Mutating a nanobody against archaeal ribosomal protein uL23

The target is the large ribosomal subunit protein uL23 from Archaea.

Target sequence: MALIKYPITTEKAIGMIELQNKIVFVVDKSATKPGVKEEVEKTFGVKVAQVNILITPKGQKRAYVKLAKGFSADEVAAKMGVA

Starting nanobody, numbered sequentially along the chain: QVQLQESGGGLVAAGGSLRLSCAASGNISGIFVMGWYRQAPGKERELVASITLFGKTNYADSVKGRFTISRDNAKNTVYLAMASLKPEDTAVYYCAAGGPNSKTGLLTGASDVDYWGQGTQVTVSS

The predicted pose of the binder on its target:
Amino acid sequence: MALIKYPITTEKAIGMIELQNKIVFVVDKSATKPGVKEEVEKTFGVKVAQVNILITPKGQKRAYVKLAKGFSADEVAAKMGVA
Amino acid sequence: QVQLQESGGGLVAAGGSLRLSCAASGNISGIFVMGWYRQAPGKERELVASITLFGKTNYADSVKGRFTISRDNAKNTVYLAMASLKPEDTAVYYCAAGGPNSKTGLLTGASDVDYWGQGTQVTVSS
Repeated sequence: MALIKYPITTEKAIGMIELQNKIVFVVDKSATKPGVKEEVEKTFGVKVAQVNILITPKGQKRAYVKLAKGFSADEVAAKMGVA
Repeated sequence: QVQLQESGGGLVAAGGSLRLSCAASGNISGIFVMGWYRQAPGKERELVASITLFGKTNYADSVKGRFTISRDNAKNTVYLAMASLKPEDTAVYYCAAGGPNSKTGLLTGASDVDYWGQGTQVTVSS
């Protein structure tokens, strides 16, 4: 089941990719940390170190996905067309 | 440069089925969403179905339950299985692809599309 909707492409989010090895996704309201981790790992062949989830004041659910050491968020972002 | 090559269109009787394929080639890095639009004579091009790199799907209301979109990421190919076809489904079907700039992660209007195929005719006879 697809939990991830799309990546966030703001300047702040792009900075996290470069500086923190972290990608921010908008996710379905049913998304869980283990579910998002599995979907990212399966889709890109990477390991995820950590997923944090928050809900914005407008009700949008976001997942902050940090890749494990040895895996590059920059490379994953490039595959998705994120600058 | 990305090239989209459609196949599988043709003439089919009402109630019949067809399967469209669209293979993407060239510099395919950055293709997040792929899908199908269609254009009937005298009408605007409309979204039929789309699917993201993660497998998230969207369908036009007129095709829900009858059409199924799928994607093979390893082959960079998207498929549209069309069942229970109606004369109203008669149109030129265009493969479409784009990046993640869409706020919804989906293709919604023709202006969201970065790359188009040349189109394949689907004709459904009564």

All structures and binding outcomes here come from computation, and none from experiment.

The first variant puts aspartate in place of the binder's Ser29 and alanine in place of Phe32, both in CDR1. The prediction is that this weakens binding greatly. Ser29 only grazes the target, but Phe32 rests against target Tyr6, Pro7 and Met80, and the variant has no reliable docked position. Losing the ring is the likelier cause, though the two mutations cannot be separated.

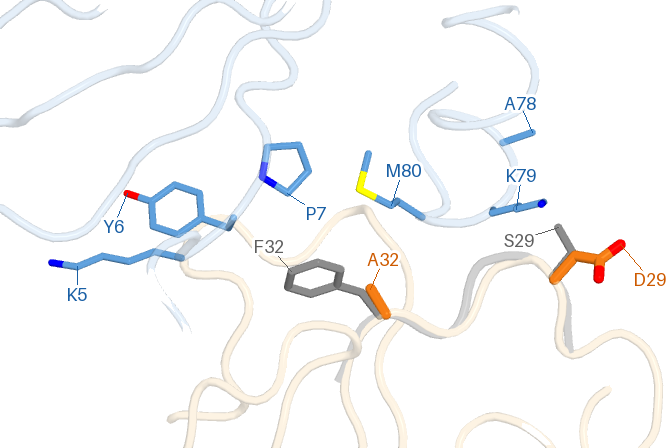
Alanine at 32 and aspartate at 29, overlaid on the earlier pose near target Tyr6, Pro7, Lys79 and Met80, with old side chains gray, new ones orange and target residues blue. The close-ups each come from a single predicted structure, whose polar contacts are dashed; some don't hold up in repeat predictions, and the text doesn't count them.

With isoleucine in place of Gly30 and valine in place of Lys56, the binder is predicted to hold on far more loosely than the baseline, still the starting design. Gly30 skims target Ala78 through Gly81, while Lys56, in CDR2, lies against target Ala2 and forms a salt bridge with Asp28. The model cannot place this variant with confidence, and either mutation could be responsible.

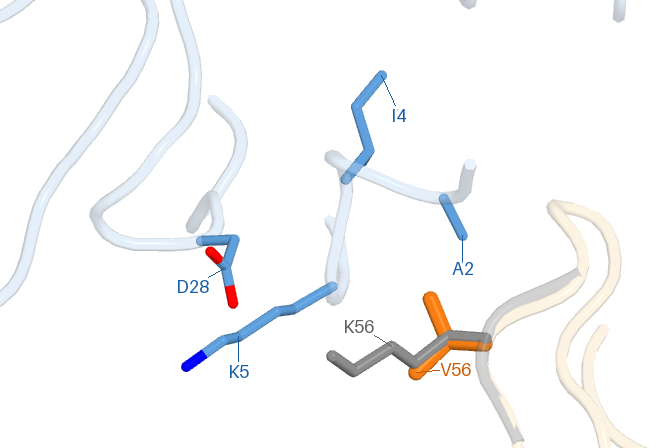
Valine at 56, overlaid on the earlier pose beside target Ala2 and Asp28.

For tyrosine in place of Phe32 with glutamate in place of CDR3's Lys103, we'd expect weaker binding than the baseline's. Tyrosine keeps the ring's packing and adds a hydrogen bond to the backbone of target Lys5. Residue 103 keeps its backbone hydrogen bond to target Tyr6. These contacts do not explain the decline, which might reflect the charge reversal or the cost of burying a hydroxyl.

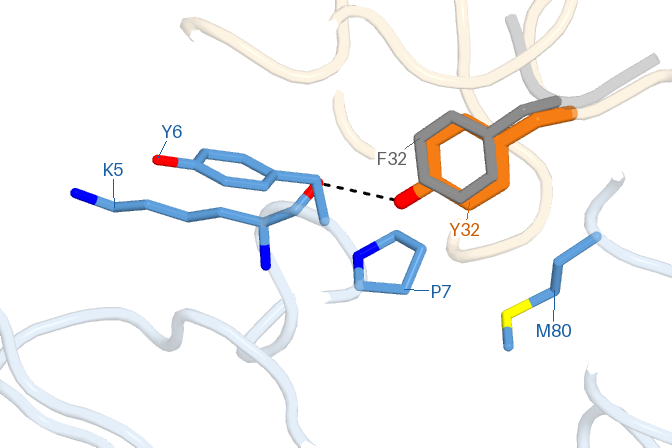
Tyrosine at 32 with target Lys5, Tyr6, Pro7 and Met80.

Under leucine in place of Phe32 and aspartate in place of Gly55, predicted affinity falls steeply. No dependable pose emerges. Leucine is hydrophobic but lacks the flat face that meets target Tyr6 and Pro7, and aspartate adds charge where CDR2 only brushes target Ala2. Either could matter.

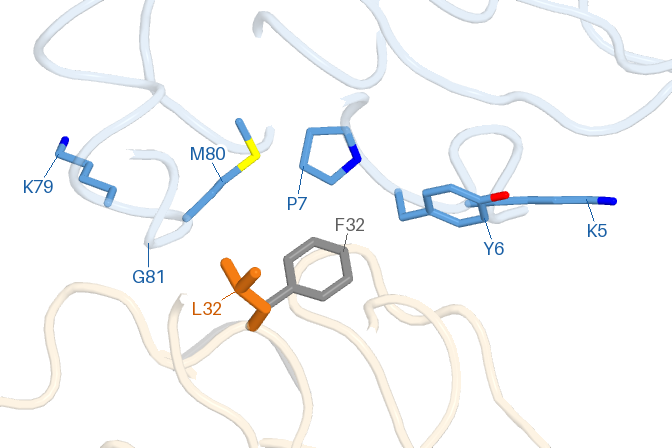
Leucine at 32, overlaid on the earlier pose near target Tyr6, Pro7 and Met80.

For the binder carrying tyrosine in place of Gly30 and glutamine in place of Leu53, modelled association is strongly disfavored relative to the baseline. Its placement becomes uncertain. Tyrosine may crowd the target around Lys79, while glutamine makes a nonpolar contact with target Phe44 partly polar.

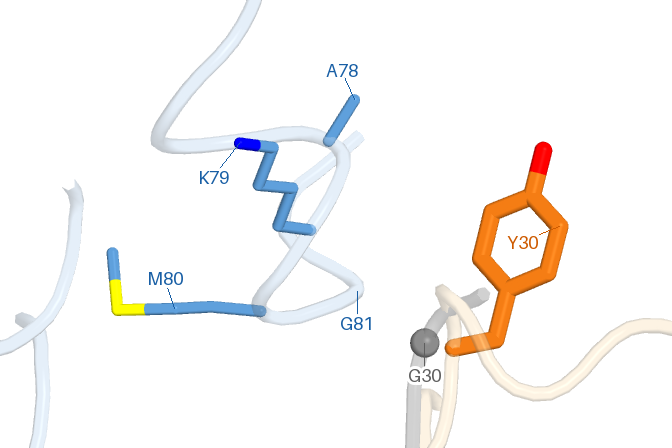
Tyrosine at 30, overlaid on the earlier pose beside target Ala78 through Gly81.

Tyrosine in place of Phe54, with serine in place of Pro100, is predicted to weaken binding sharply. In the baseline, CDR2's Phe54 nestles among target Ile4, Phe25, Glu39, Thr43, Phe44 and Met80, and CDR3's Pro100 meets target Pro7, Met80 and Gly81. The variant lacks a credible pose, perhaps because both mutations bring hydroxyls into largely nonpolar surroundings.

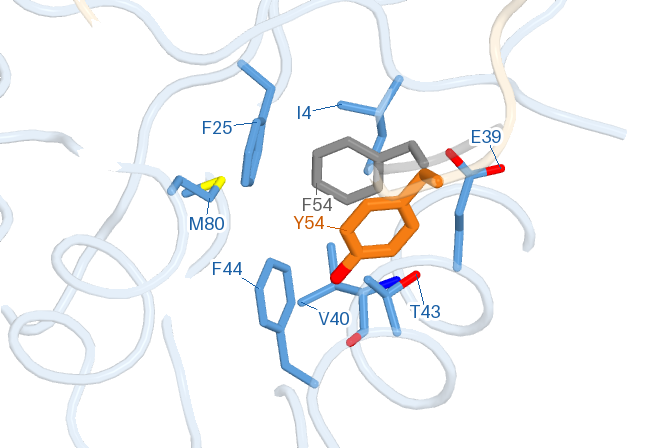
Tyrosine at 54, overlaid on the earlier pose among target Ile4, Phe25, Phe44 and Met80.

With asparagine in place of Thr52 and glutamine in place of Asp114, the binder is expected to hold on more tightly than the baseline. Thr52 in CDR2 hardly reaches target Lys5, whereas asparagine hydrogen-bonds to the backbone of both Ile4 and Lys5. Residue 114 in CDR3 makes no lasting contact in either form. The new bonds are the plausible explanation, although neither mutation is tested alone. Both carry forward as the new baseline.

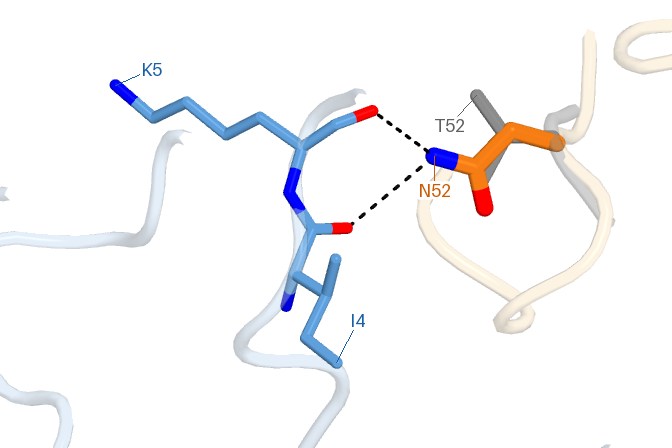
Asparagine at 52 beside target Ile4 and Lys5.

For leucine in place of Asn101, we'd expect binding far weaker than this baseline's. Asn101 has no persistent contact with the target, yet the variant cannot be docked reliably. The contacts offer no explanation, though asparagine may help shape CDR3.

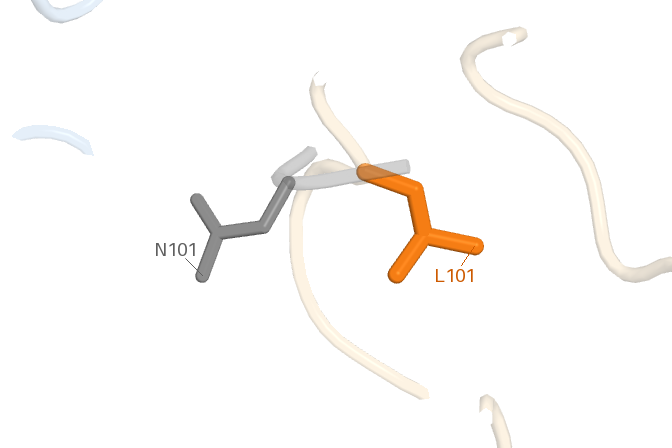
Leucine at 101, with no target residue close enough to draw.

Under serine in place of Lys56, computed affinity moves downward. In the baseline, lysine lies along target Ala2 and Lys5 and pairs with Asp28. Serine only grazes Ala2 and Ile4, and the binder's Leu53 also loses its packing against target Phe44. A short side chain seems to leave this patch uncovered.

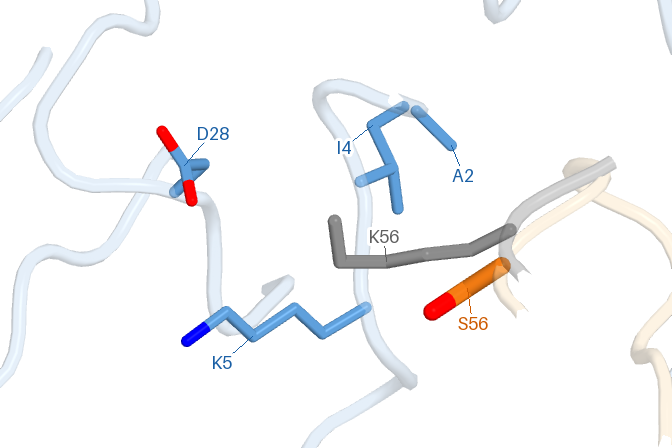
Serine at 56 near target Ala2, Ile4, Lys5 and Asp28.

With isoleucine in place of Leu53 and leucine in place of Asn101, predicted association is heavily disfavored. Leu53 sits against target Phe44 and Met80 in the baseline, and the variant has no trustworthy pose. Since leucine at 101 does this by itself, we learn little about isoleucine at 53.

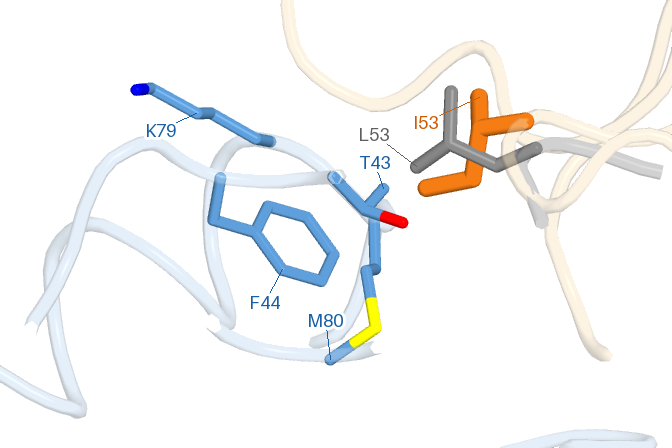
Isoleucine at 53 near target Phe44 and Met80.

The model suggests that tryptophan in place of Phe54 weakens binding greatly. The baseline's ring fits among target Ile4, Phe25, Thr43, Phe44 and Met80, but with tryptophan no convincing pose is found. This single mutation suggests that being aromatic is not enough, and that the pocket has little room for a double ring.

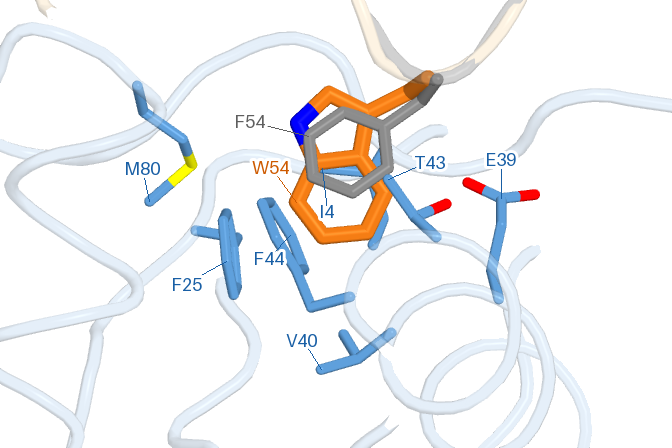
Tryptophan at 54, overlaid on the earlier pose among target Ile4, Phe25, Phe44 and Met80.

With methionine in place of Phe32, the modelled binder holds on much more loosely than the baseline. Its position on the target is no longer well defined. Methionine is nonpolar and similar in size, so target Tyr6, Pro7 and Met80 probably prefer a rigid, flat partner to a flexible chain.

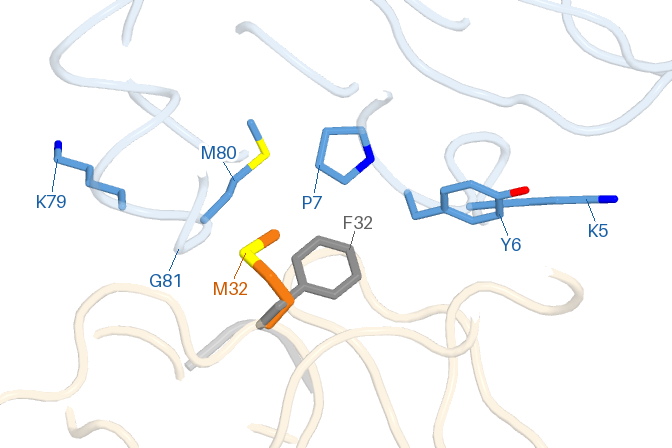
Methionine at 32, overlaid on the earlier pose near target Tyr6, Pro7 and Met80.

For aspartate in place of Phe32, we'd expect binding far below the baseline's. Here too the docking is unreliable. Aspartate removes the ring and offers a charge to a largely nonpolar patch, where shedding its water would probably be costly.

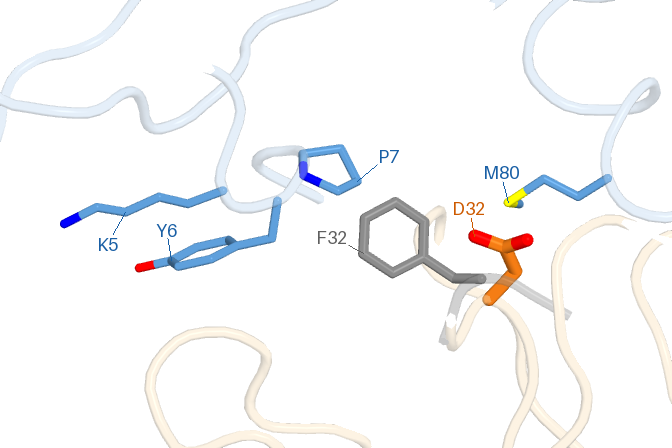
Aspartate at 32 with target Lys5, Tyr6, Pro7 and Met80.

Under serine in place of Phe54, predicted affinity drops a long way. The model finds no secure placement. Small, polar serine would leave the pocket between target Ile4, Phe25 and Phe44 mostly empty, giving up the benefit of burying nonpolar surface.

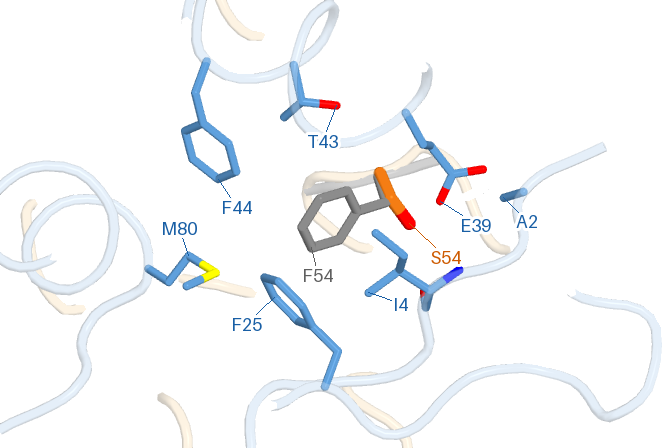
Serine at 54, overlaid on the earlier pose among target Ile4, Phe25 and Phe44.

For the binder carrying arginine in place of Gly30 and aspartate in place of Phe32, computed association is strongly disfavored. Gly30 just brushes target Gly81 in the baseline, and the variant has no dependable pose. Aspartate at 32 is enough to cause that alone, so we can say only that arginine does not rescue it.

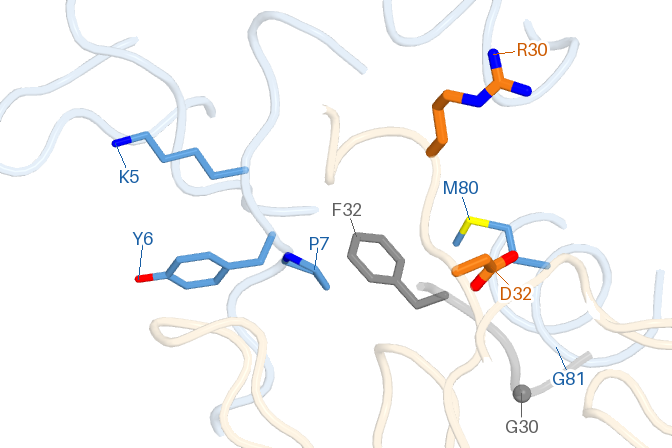
Aspartate at 32 and arginine at 30 near target Tyr6, Pro7, Met80 and Gly81.

Leucine in place of Gly30 is predicted to weaken binding severely. Although glycine makes so little contact, this mutation alone leaves the docking uncertain. CDR1 may pass too close to the target here to fit a large side chain, or it may need backbone angles that glycine adopts most easily.

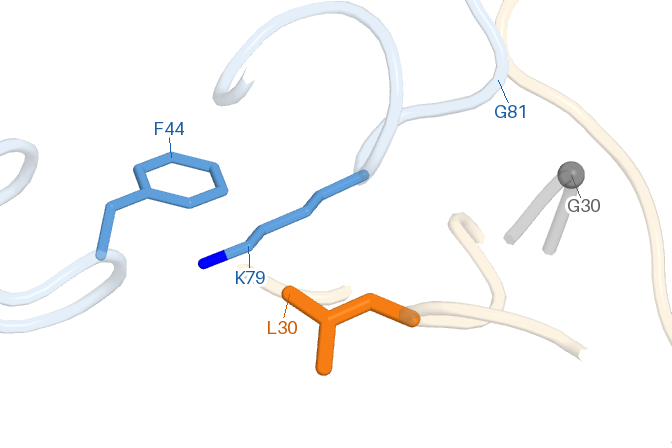
Leucine at 30, overlaid on the earlier pose near target Phe44, Lys79 and Gly81.

With asparagine in place of Phe54, the binder is expected to hold on far more loosely than the baseline. No reliable pose remains. The amide is a poor match for target Ile4, Phe25 and Phe44, and together with serine and tryptophan it suggests that this pocket selects for both size and nonpolar character.

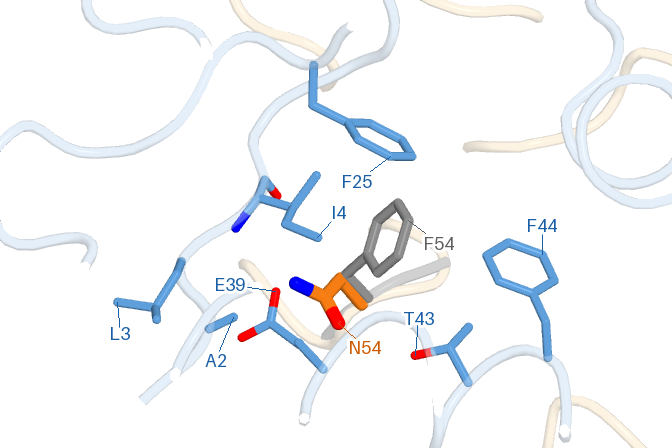
Asparagine at 54, overlaid on the earlier pose near target Ile4, Phe25 and Phe44.

For phenylalanine in place of Lys56, we'd expect stronger binding than the baseline's. The salt bridge to target Asp28 goes, but the ring lies across Ala2, Ile4, Lys5 and Asp28. The binder's Gly30 also gains a backbone-to-backbone hydrogen bond with target Lys79, and Phe54 now reaches target Val40. Given the serine result, covering this patch seems to matter more than pairing charges. This mutation joins the baseline.

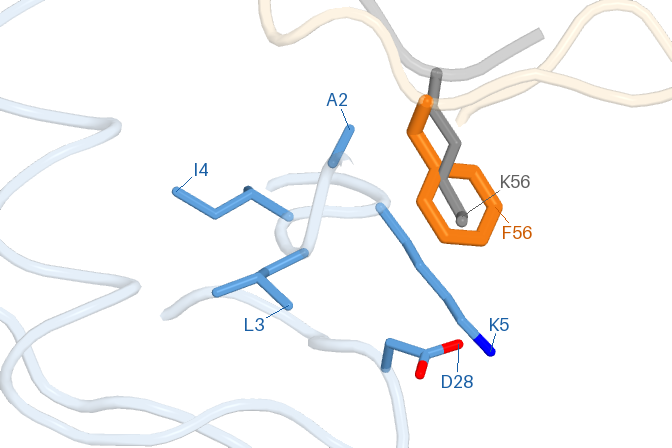
Phenylalanine at 56 with target Ala2, Ile4, Lys5 and Asp28.

Under arginine in place of Gly30 and tryptophan in place of Leu53, predicted affinity falls far below the new baseline's. Residue 30 loses its hydrogen bond to target Lys79 and only grazes Gly81. Tryptophan meets target Thr43 and Phe44, where leucine met Phe44 and Met80. The binder's Asn52 loses its bond to target Ile4, and Phe54 gains target Tyr6 but loses Glu39 and Val40. The added bulk appears to shift the interface, though the blame cannot be divided.

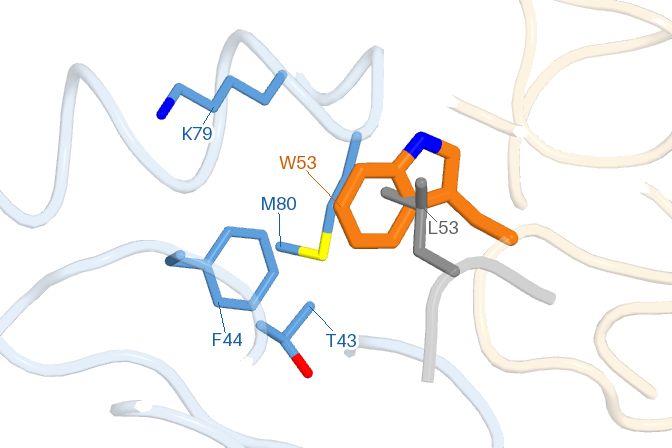
Tryptophan at 53 near target Thr43, Phe44 and Met80.

The best design overall carries asparagine in place of Thr52, phenylalanine in place of Lys56 and glutamine in place of Asp114. It is predicted to bind far better than the starting nanobody, with a confidently modelled interface.

Final sequence: QVQLQESGGGLVAAGGSLRLSCAASGNISGIFVMGWYRQAPGKERELVASINLFGFTNYADSVKGRFTISRDNAKNTVYLAMASLKPEDTAVYYCAAGGPNSKTGLLTGASDVQYWGQGTQVTVSS

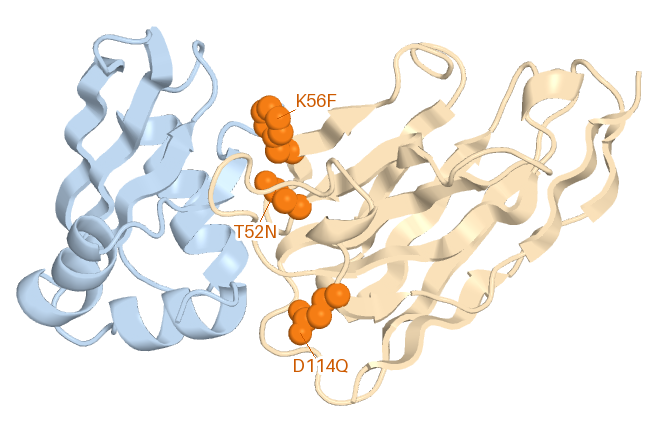
The whole final complex, with the target pale blue, the binder pale orange and side chains that differ from the start as orange spheres.

Against this target, the predictions favor three phenylalanines on the binder. Phe54 fills the pocket formed by target Ile4, Phe25, Glu39, Val40, Thr43, Phe44 and Met80, where larger or more polar replacements fare badly. Phe32 supplies a flat face for target Tyr6, Pro7 and Met80, and of its replacements only tyrosine preserves the pose. Phe56 covers the patch from target Ala2 to Asp28 better than lysine or serine does.

Around these rings, the favored design hydrogen-bonds through Asn52 to the backbone of target Ile4 and Lys5, and through backbone bonds at Gly30 and Lys103 to target Lys79 and Tyr6. It keeps nonpolar Leu53 against target Phe44 and Met80, and Pro100 against target Pro7 and Gly81, although neither is tested alone. The predictions argue against bulk at binder position 30, a nonaromatic side chain at 32, departing from phenylalanine at 54, a short polar side chain at 56, and leucine at 101, even though Asn101 makes no lasting contact with the target.